The binder covered a mostly helical patch on an aminoglycoside phosphotransferase from Streptosporangiaceae, where aromatic and other nonpolar side chains lay beside acidic residues and a short stretch of loop. It was a minibinder of 80 residues. All structures and binding effects here were computed rather than measured, and may be mistaken.

Target sequence: MNKAVFDEVSVLWAEHMGLTFPDGLRGVEIHGEPVAYLDFCMAGPLTSYVGSRRGVLDPDQLQTVRECARDLRALLPRVHRRENRAYVARLLRIADLIIGDATDQESSL

Starting binder: SDYPEIVKENAPAMNKAIEKLRNGEKLTKEDKDALAQAYQILKGLWKEAKENPELRAILESKTSEADQLSFLVDYVLANQ

The predicted pose of the binder on its target:
């Protein structure tokens, strides 16, 4: 586990949990999924990642994060208001950090 | 913040969706909408927990999404 990555994810996730879901994203969908549901889909893996204190996800949780990142990345260019864009970008940053850390760990094994 | 009204009006749908999540059942669009609503309120509870150590400890003791969401619904309704 990369401690610097874990610490950054933990901070970003805590910040995310303190934010109100932007009204401008209500009813918005990407690839047939409501953005609000993507938000929820991240919650399970991130609760486990942070709560474990080891920064480790099982394969199914990591796959969920990968799928969320794909959708968030596709969504971001279509989100223009600053507060909406920041909300999506923070989630995507979290996902990318976790995916990058998992990839580095696989390379090290 | 209209969290109490949202939970009061939607608790049956939320509880149904939470139970389906707990059981690994396939989720309908209505289930997904209910979970998304419940999750947004859970975020508000975590914000409240920043100033309430007993609440924070309870939330941190829940290790699954379904358990956190179940606690959330009960907690919000109890504080109506």
């Amino acid at each position: 586990m990369n401690k610097a990555v874990f610490d950054e994810v933990s901070v970003l996730w805590a910040e995310h949990m303190g934010l109100t879901f932007p009204d401008g994203l209500r009813g918005v969908e990407i690839h047939g999924e409501p953005v609000a549901y993507l938000d929820f889909c991240m919650a399970g893996p991130l609760t486990s990642y942070v709560g474990s204190r080891r920064g480790v996800l099982d394969p199914d949780q990591l796959q969920t994060v990968r799928e969320c990142a794909r959708d968030l990345r596709a969504l971001l260019p279509r989100v223009h208001r600053r507060e909406n864009r920041a909300y999506v970008a923070r989630l995507l940053r979290i996902a990318d950090l976790i995916i990058g850390d998992a990839t580095d760990q696989e390379s090290s094994l | 913040s209209d969290y109490p009204e949202i939970v009061k009006e939607n608790a049956p749908a939320m509880n149904k969706a939470i139970e389906k999540l707990r059981n690994g059942e396939k989720l309908t669009k209505e289930d997904k909408d209910a979970l998304a609503q419940a999750y947004q309120i859970l975020k508000g509870l975590w914000k409240e927990a920043k100033e309430n150590p007993e609440l924070r400890a309870i939330l941190e003791s829940k290790t699954s999404e379904a358990d956190q969401l179940s606690f959330l619904v009960d907690y919000v309704l109890a504080n109506q």

At the start, the binder's second helix supplied most of the interface through K32, L35, A36, Y39, Q40, K43 and W46, joined by E65 from its fourth helix. Each round mutated the incumbent, the best design up to that point, and was judged against it.

Round 1 changed K to E at position 43 and L to E at position 69. In simulations of the complex, the variant bound far less favorably than the starting design. Binder K43 had rested against target M17, formed a salt bridge with D39, and hydrogen-bonded to Y87 and the L19 backbone, while binder L69 had only grazed target F40. No reliable pose emerged. A carboxylate near target D39 was plausibly repelled, though the two mutations were not separated.

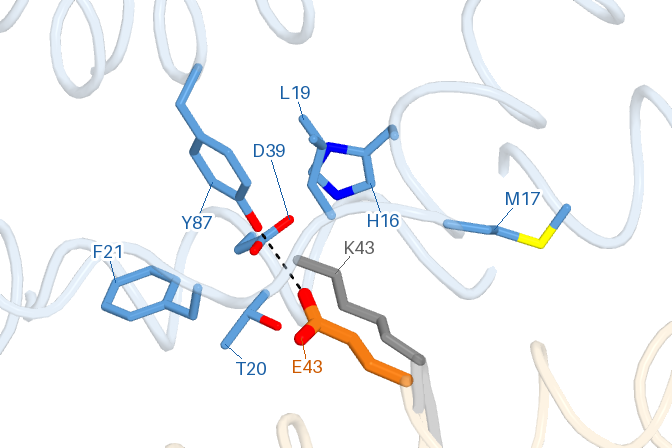
K to E at position 43, with the old side chain in gray, the new in orange, and target residues including M17, L19, D39 and Y87 in blue. Only one of the repeated predictions is pictured each time, with dashes for its possible hydrogen bonds; the text follows the consensus of the predictions, so the two can differ.

Round 2 modified the binder through Q to Y at position 40, and its predicted affinity fell. The glutamine had lain against target F21 and hydrogen-bonded to target D39. The variant could not be placed with confidence, so a poor fit for the larger, stiffer ring was only an inference.

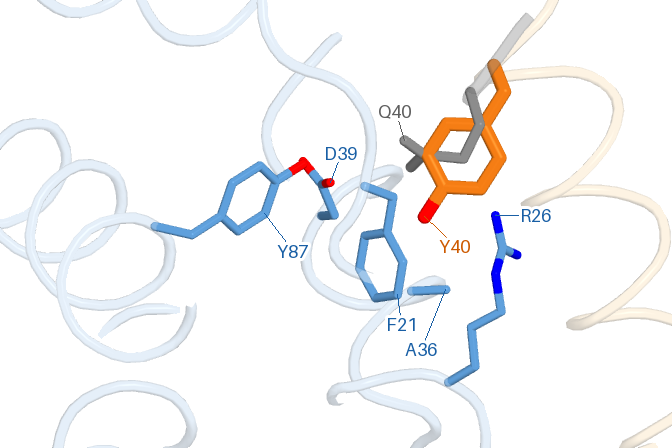
Q to Y at position 40, near target F21, R26, A36, D39 and Y87.

With Q to K at position 40 in round 3, predicted binding fell. Lysine might have been expected to pair with target D39, but the complex had no dependable geometry. Together with the tyrosine result, this suggested that the site suited glutamine better than longer side chains.

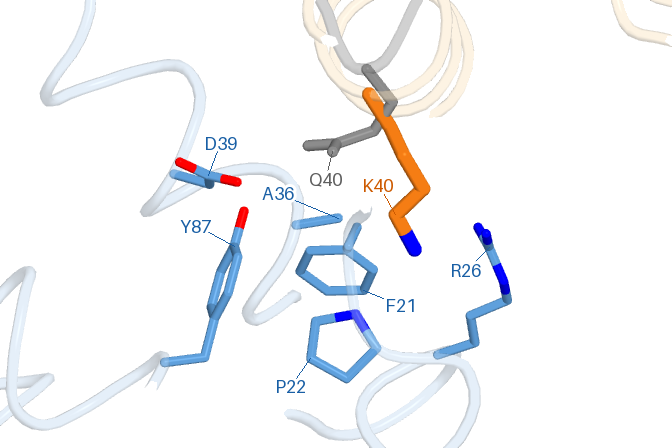
Q to K at position 40, laid onto the incumbent's pose beside target F21, R26 and D39.

As for round 4, L to A at position 27 with K to H at position 43, the binder ended up with far worse predicted binding. Its loop residue L27 had just brushed target Y37, whereas its K43 had held a polar network. Histidine, shorter and mostly neutral, probably could not replace the lysine, but the pose was uncertain and the loop mutation may have contributed.

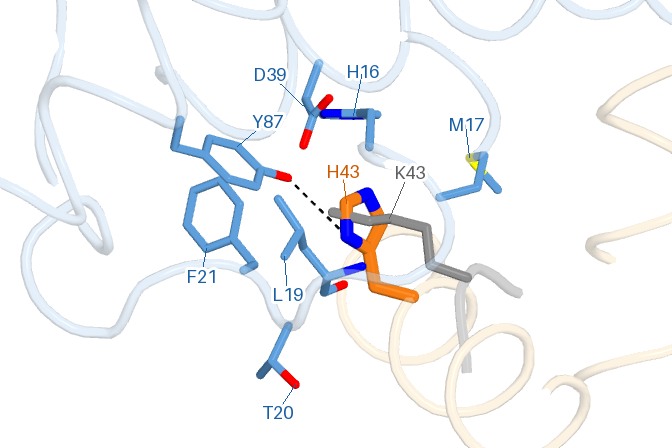
K to H at position 43, among target M17, L19, D39 and Y87.

Round 5 combined A to F at position 36 with Y to N at position 39, and the simulated variant bound far less favorably than the incumbent. Binder A36 had met the target's own A36, and binder Y39 had spread across target M17, D39, F40 and A43. With no trustworthy pose, crowding by the new ring and loss of the old one both remained possible causes.

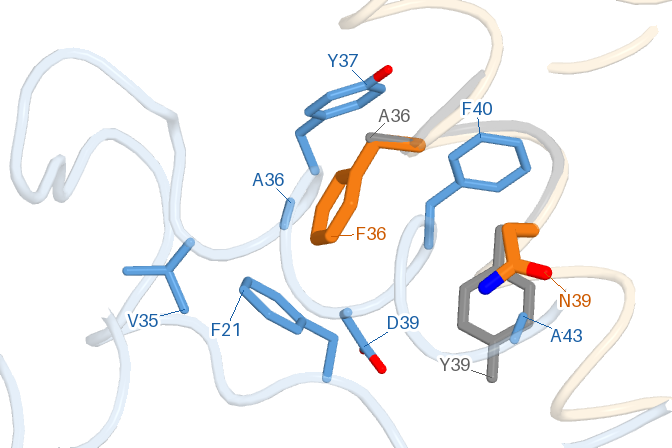
Y to N at position 39 and A to F at position 36, laid onto the incumbent's pose by target A36, D39, F40 and A43.

In round 6 the mutation was L to V at position 69, and computed affinity held steady. On the fourth helix, valine settled against target F40, which leucine had hardly reached, and binder Q68 gained a hydrogen bond to target T47. The added contacts brought no clear benefit, and the mutation was not kept.

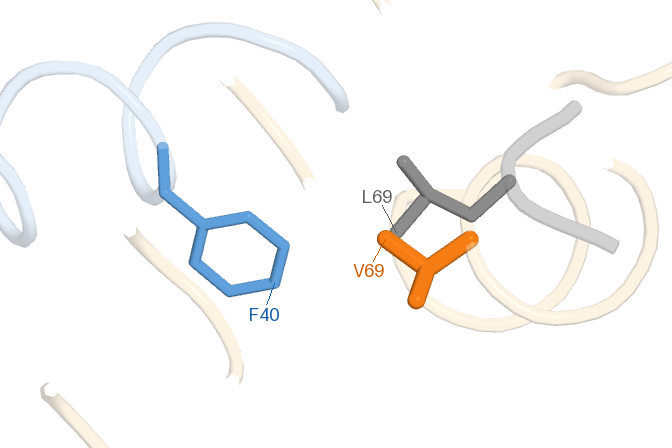
L to V at position 69, beside target F40.

With L to M at position 35 in round 7, modelled binding dropped. The leucine had leaned on target F40 from the second helix. Methionine is also nonpolar, though longer and more flexible, yet it gave no well-defined complex. Hydrophobic character alone seemed not to satisfy this position.

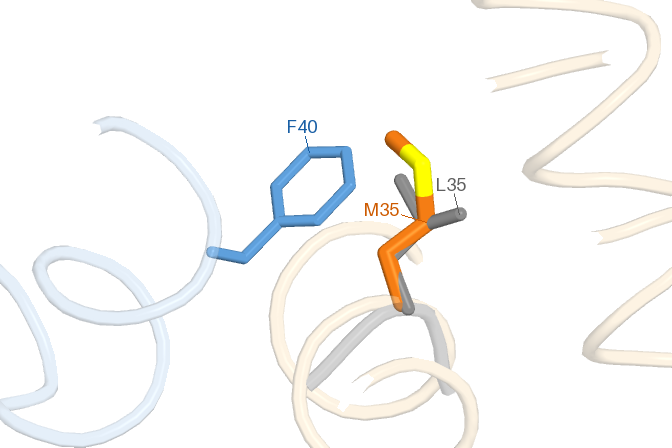
L to M at position 35, next to target F40.

As for Y to I at position 3, in round 8, the binder was predicted to bind about as well as before. Neither residue made a lasting contact with the target from this site on the first helix, which fitted the neutral result. The starting design remained the incumbent.

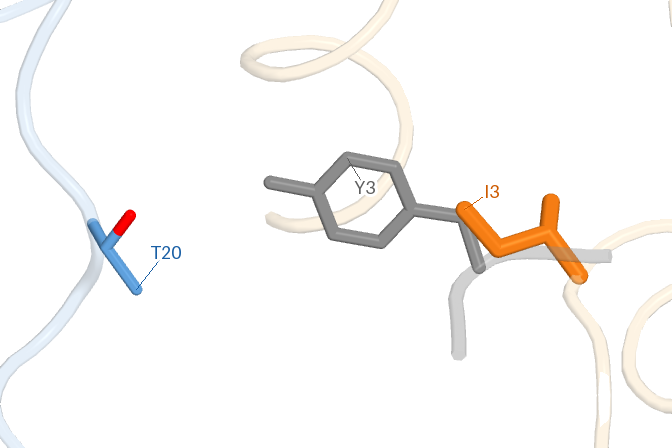
Y to I at position 3, drawn with target T20.

Round 9 changed L to G at position 35, and in simulations the variant bound far more favorably than the incumbent. Glycine only skimmed target F40, but binder L27 and A36 now met that ring, and binder D33 hydrogen-bonded to target Y37. The contact between the two A36 residues disappeared, as did the hydrogen bond from binder Q40 and the salt bridge from binder K43 to target D39. Glycine usually costs a helix some stability, but removing the side chain apparently let target F40 nestle among the neighboring residues. This variant became the incumbent.

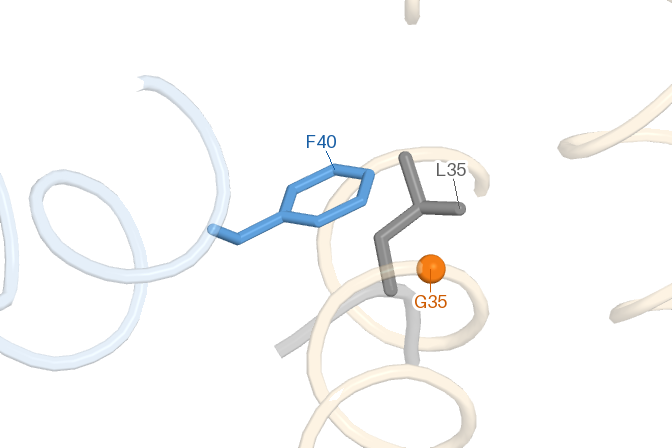
L to G at position 35, facing target F40.

Round 10 altered the binder through E to L at position 65, and its predicted affinity rose. Glutamate had covered target F40, A43 and G44 and hydrogen-bonded to the G44 backbone. Leucine covered the same residues without that bond, probably sparing the cost of burying a charge on a nonpolar patch. Elsewhere, binder Q40 regained its bond to target D39, binder L21 left target F40, and binder K32 lost its salt bridge to target E33. L65 was carried forward with G35.

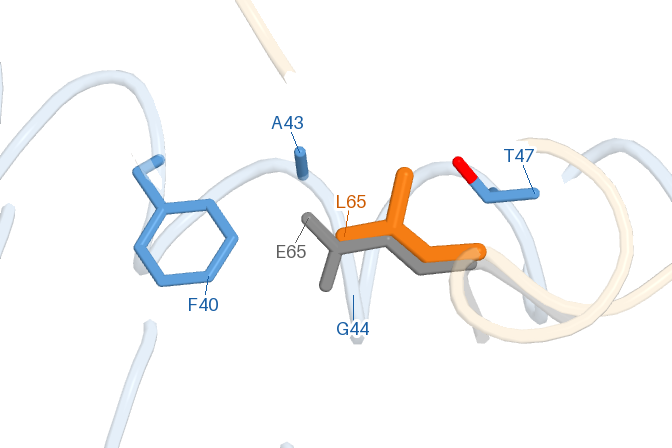
E to L at position 65, over target F40, A43, G44 and T47.

With K to L at position 47 in round 11, predicted binding stayed level. This second-helix lysine had lightly touched target G18 and T20, and leucine only brushed G18. There seemed to be little surface here for a nonpolar side chain to bury, and the incumbent stood.

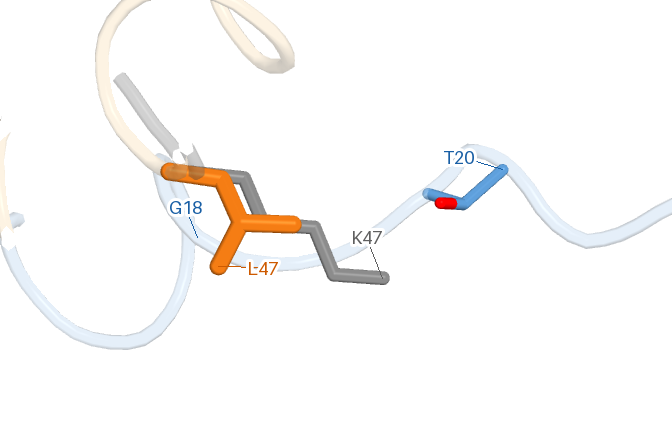
K to L at position 47, near target G18 and T20.

As for K to T at position 47, round 12 left computed binding about where it had been. Threonine hydrogen-bonded to the backbone of target G18, and binder K32 paired again with target E33. Such polar contacts may do little more than replace bonds to water. The mutation was not retained.

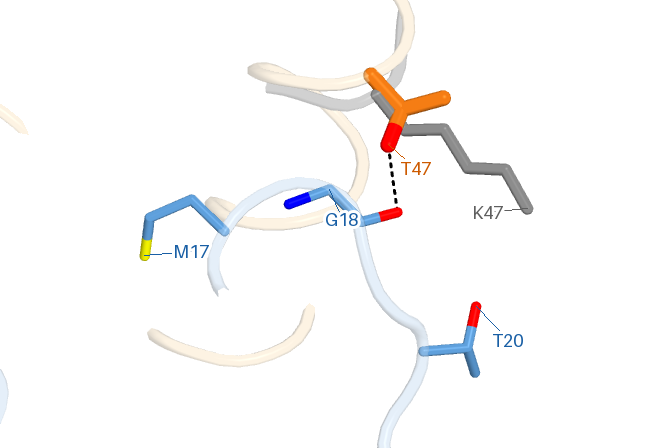
K to T at position 47, near target M17, G18 and T20.

Round 13 paired K to L at position 43 with L to H at position 65. The simulated complex was far less favorable than the incumbent's, and the binder sat differently. Its K43 had lain against target M17 and hydrogen-bonded to H16, Y87 and the backbones of H16 and L19; the leucine instead met target Y37, F40 and C41. Binder position 65 moved from target F40, A43 and G44 to M17 and D39, hydrogen-bonding to the latter. Either mutation could have unseated the original arrangement.

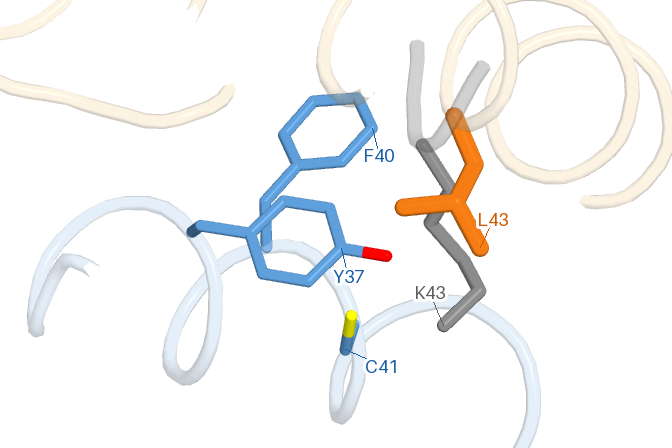
K to L at position 43, with the incumbent laid onto the variant's pose near target Y37, F40 and C41.

Round 14 introduced A to L at position 36 and K to F at position 43, and predicted affinity fell steeply. Binder A36 had been touching target F40, and no convincing pose showed where the leucine went. A phenylalanine side chain cannot donate the hydrogen bonds that binder K43 had made, a likely cause that this pairing did not isolate.

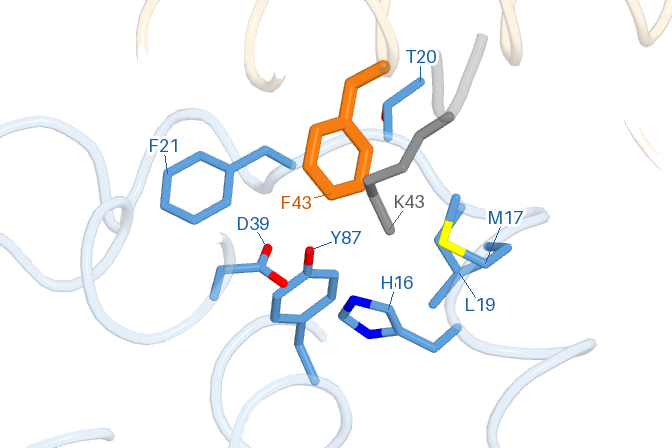
K to F at position 43, among target H16, M17, L19 and Y87.

With K to S at position 32 and Y to Q at position 39 in round 15, modelled binding fell sharply. Binder K32 had run along target Y37. Binder Y39 had hydrogen-bonded to target H16 and D39 while contacting M17, D39, F40 and A43. Both replacements were smaller and presumably gave up packing, although the variant's placement was unresolved.

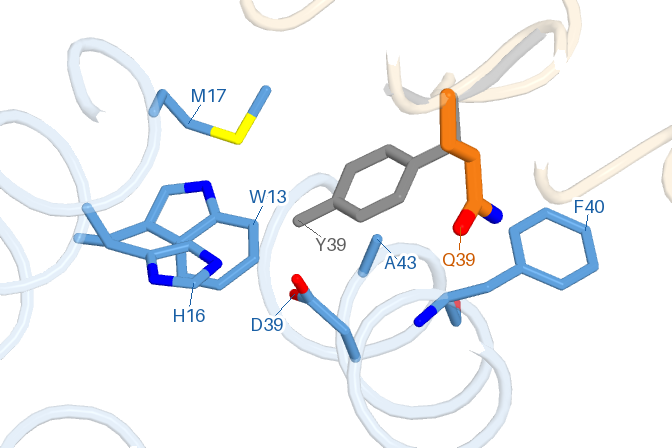
Y to Q at position 39, laid onto the incumbent's pose by target H16, M17, D39 and F40.

As for L to A at position 65, in round 16, the binder was predicted to bind far worse, and it found no settled pose. This single mutation isolated the value of the leucine. A methyl group was probably too small to span target F40, A43 and G44, so the site appeared to need bulk as well as nonpolar character.

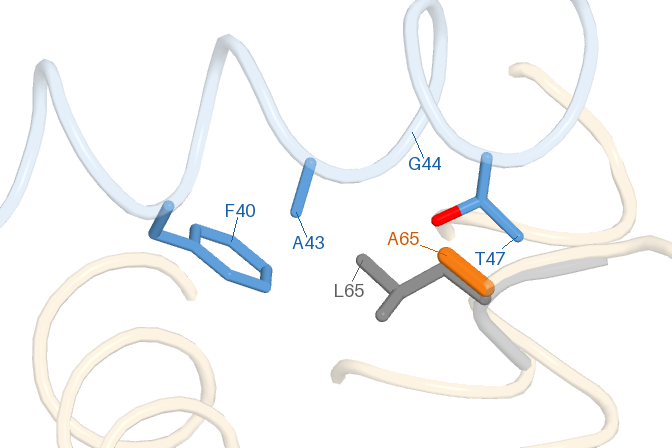
L to A at position 65, over target F40, A43, G44 and T47.

Round 17 changed Y to L at position 39 and W to L at position 46, and in simulations the variant bound far less favorably. Binder L39 kept the tyrosine's packing partners but lacked its hydrogen bonds to target H16 and D39, and binder L46 still met target M17. Binder K29 and D33 came to rest on target Y37, binder K32 paired with target E33, and binder A36 left target F40. The missing hydroxyl or the reduced area of either side chain might have explained the loss.

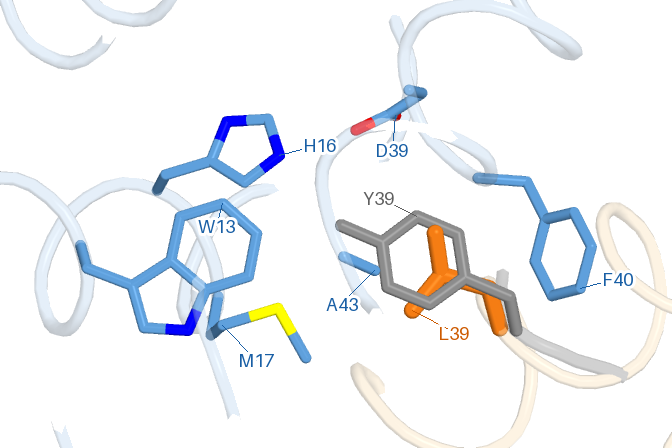
Y to L at position 39, among target H16, M17, D39, F40 and A43.

In round 18 the binder was modified through K to A at position 47 and S to F at position 64, and its computed affinity dropped greatly. Alanine gave up the lysine's faint contacts with target G18 and T20. In the binder's loop, serine had grazed target T47, and phenylalanine merely grazed T47 and S48. These local changes explained little, but binder K43 also lost its hydrogen bonds to target H16, suggesting an indirect effect.

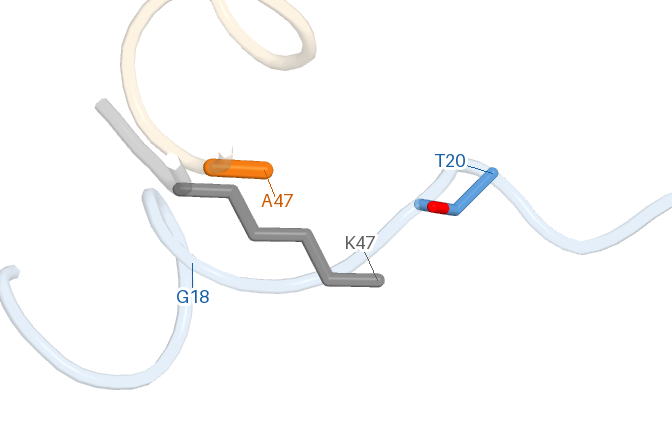
K to A at position 47, near target G18 and T20.

With L to F at position 27 and A to V at position 36 in round 19, predicted binding rose. Phenylalanine kept the loop's contact with target F40, while valine reached target A36 and Y37 in addition to the F40 that alanine had touched. Binder K32 recovered its salt bridge to target E33, and binder Q40 lost its hydrogen bond to target D39. Fuller packing around target F40 was a reasonable explanation, though neither mutation could be credited alone. Both were kept.

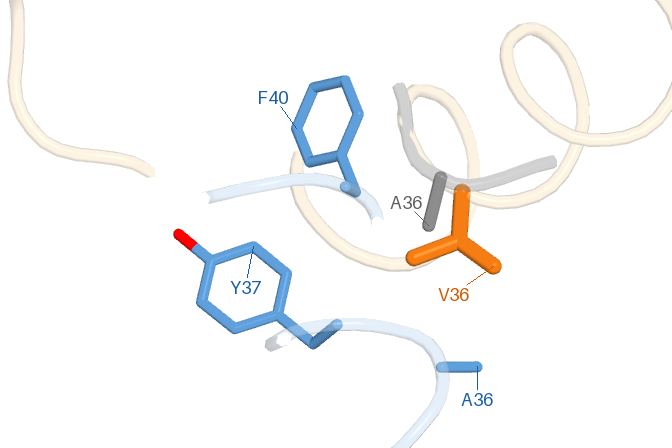
A to V at position 36, against target A36, Y37 and F40.

The round 19 variant was the best overall. It carried L to F at position 27, L to G at position 35, A to V at position 36 and E to L at position 65. Its interface was modelled with confidence, and it was predicted to bind far better than the start.

Final binder: SDYPEIVKENAPAMNKAIEKLRNGEKFTKEDKDAGVQAYQILKGLWKEAKENPELRAILESKTSLADQLSFLVDYVLANQ

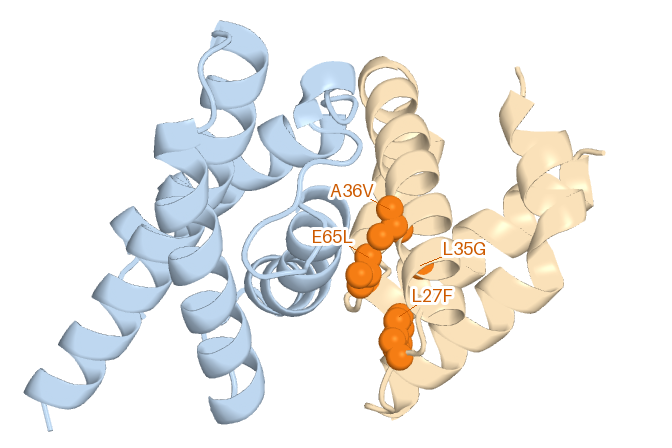
The whole final complex, with the target in pale blue, the binder in pale orange, and side chains that differ from the start as orange spheres.

Taken together, the predictions favored a binder that left room for target F40 and surrounded it with nonpolar side chains. That meant glycine at binder position 35 and leucine at 65, the latter also covering target A43 and G44, with F27 and V36 on the binder favored as a pair. Beside this patch, the preferred designs kept tyrosine at 39 for broad packing and hydrogen bonds to target H16 and D39, lysine at 43 to reach target H16, L19 and Y87, and tryptophan at 46 against target M17. Support for those three came only from contacts and paired mutations. Glutamine was preferred at binder position 40, next to target F21.

The single mutations tried at binder positions 3, 47 and 69 made little predicted difference, even when they added contacts. The predictions argued against leucine or methionine at 35, tyrosine or lysine at 40, an acidic or very small residue at 65, and every combination tried that removed the binder's Y39 or K43.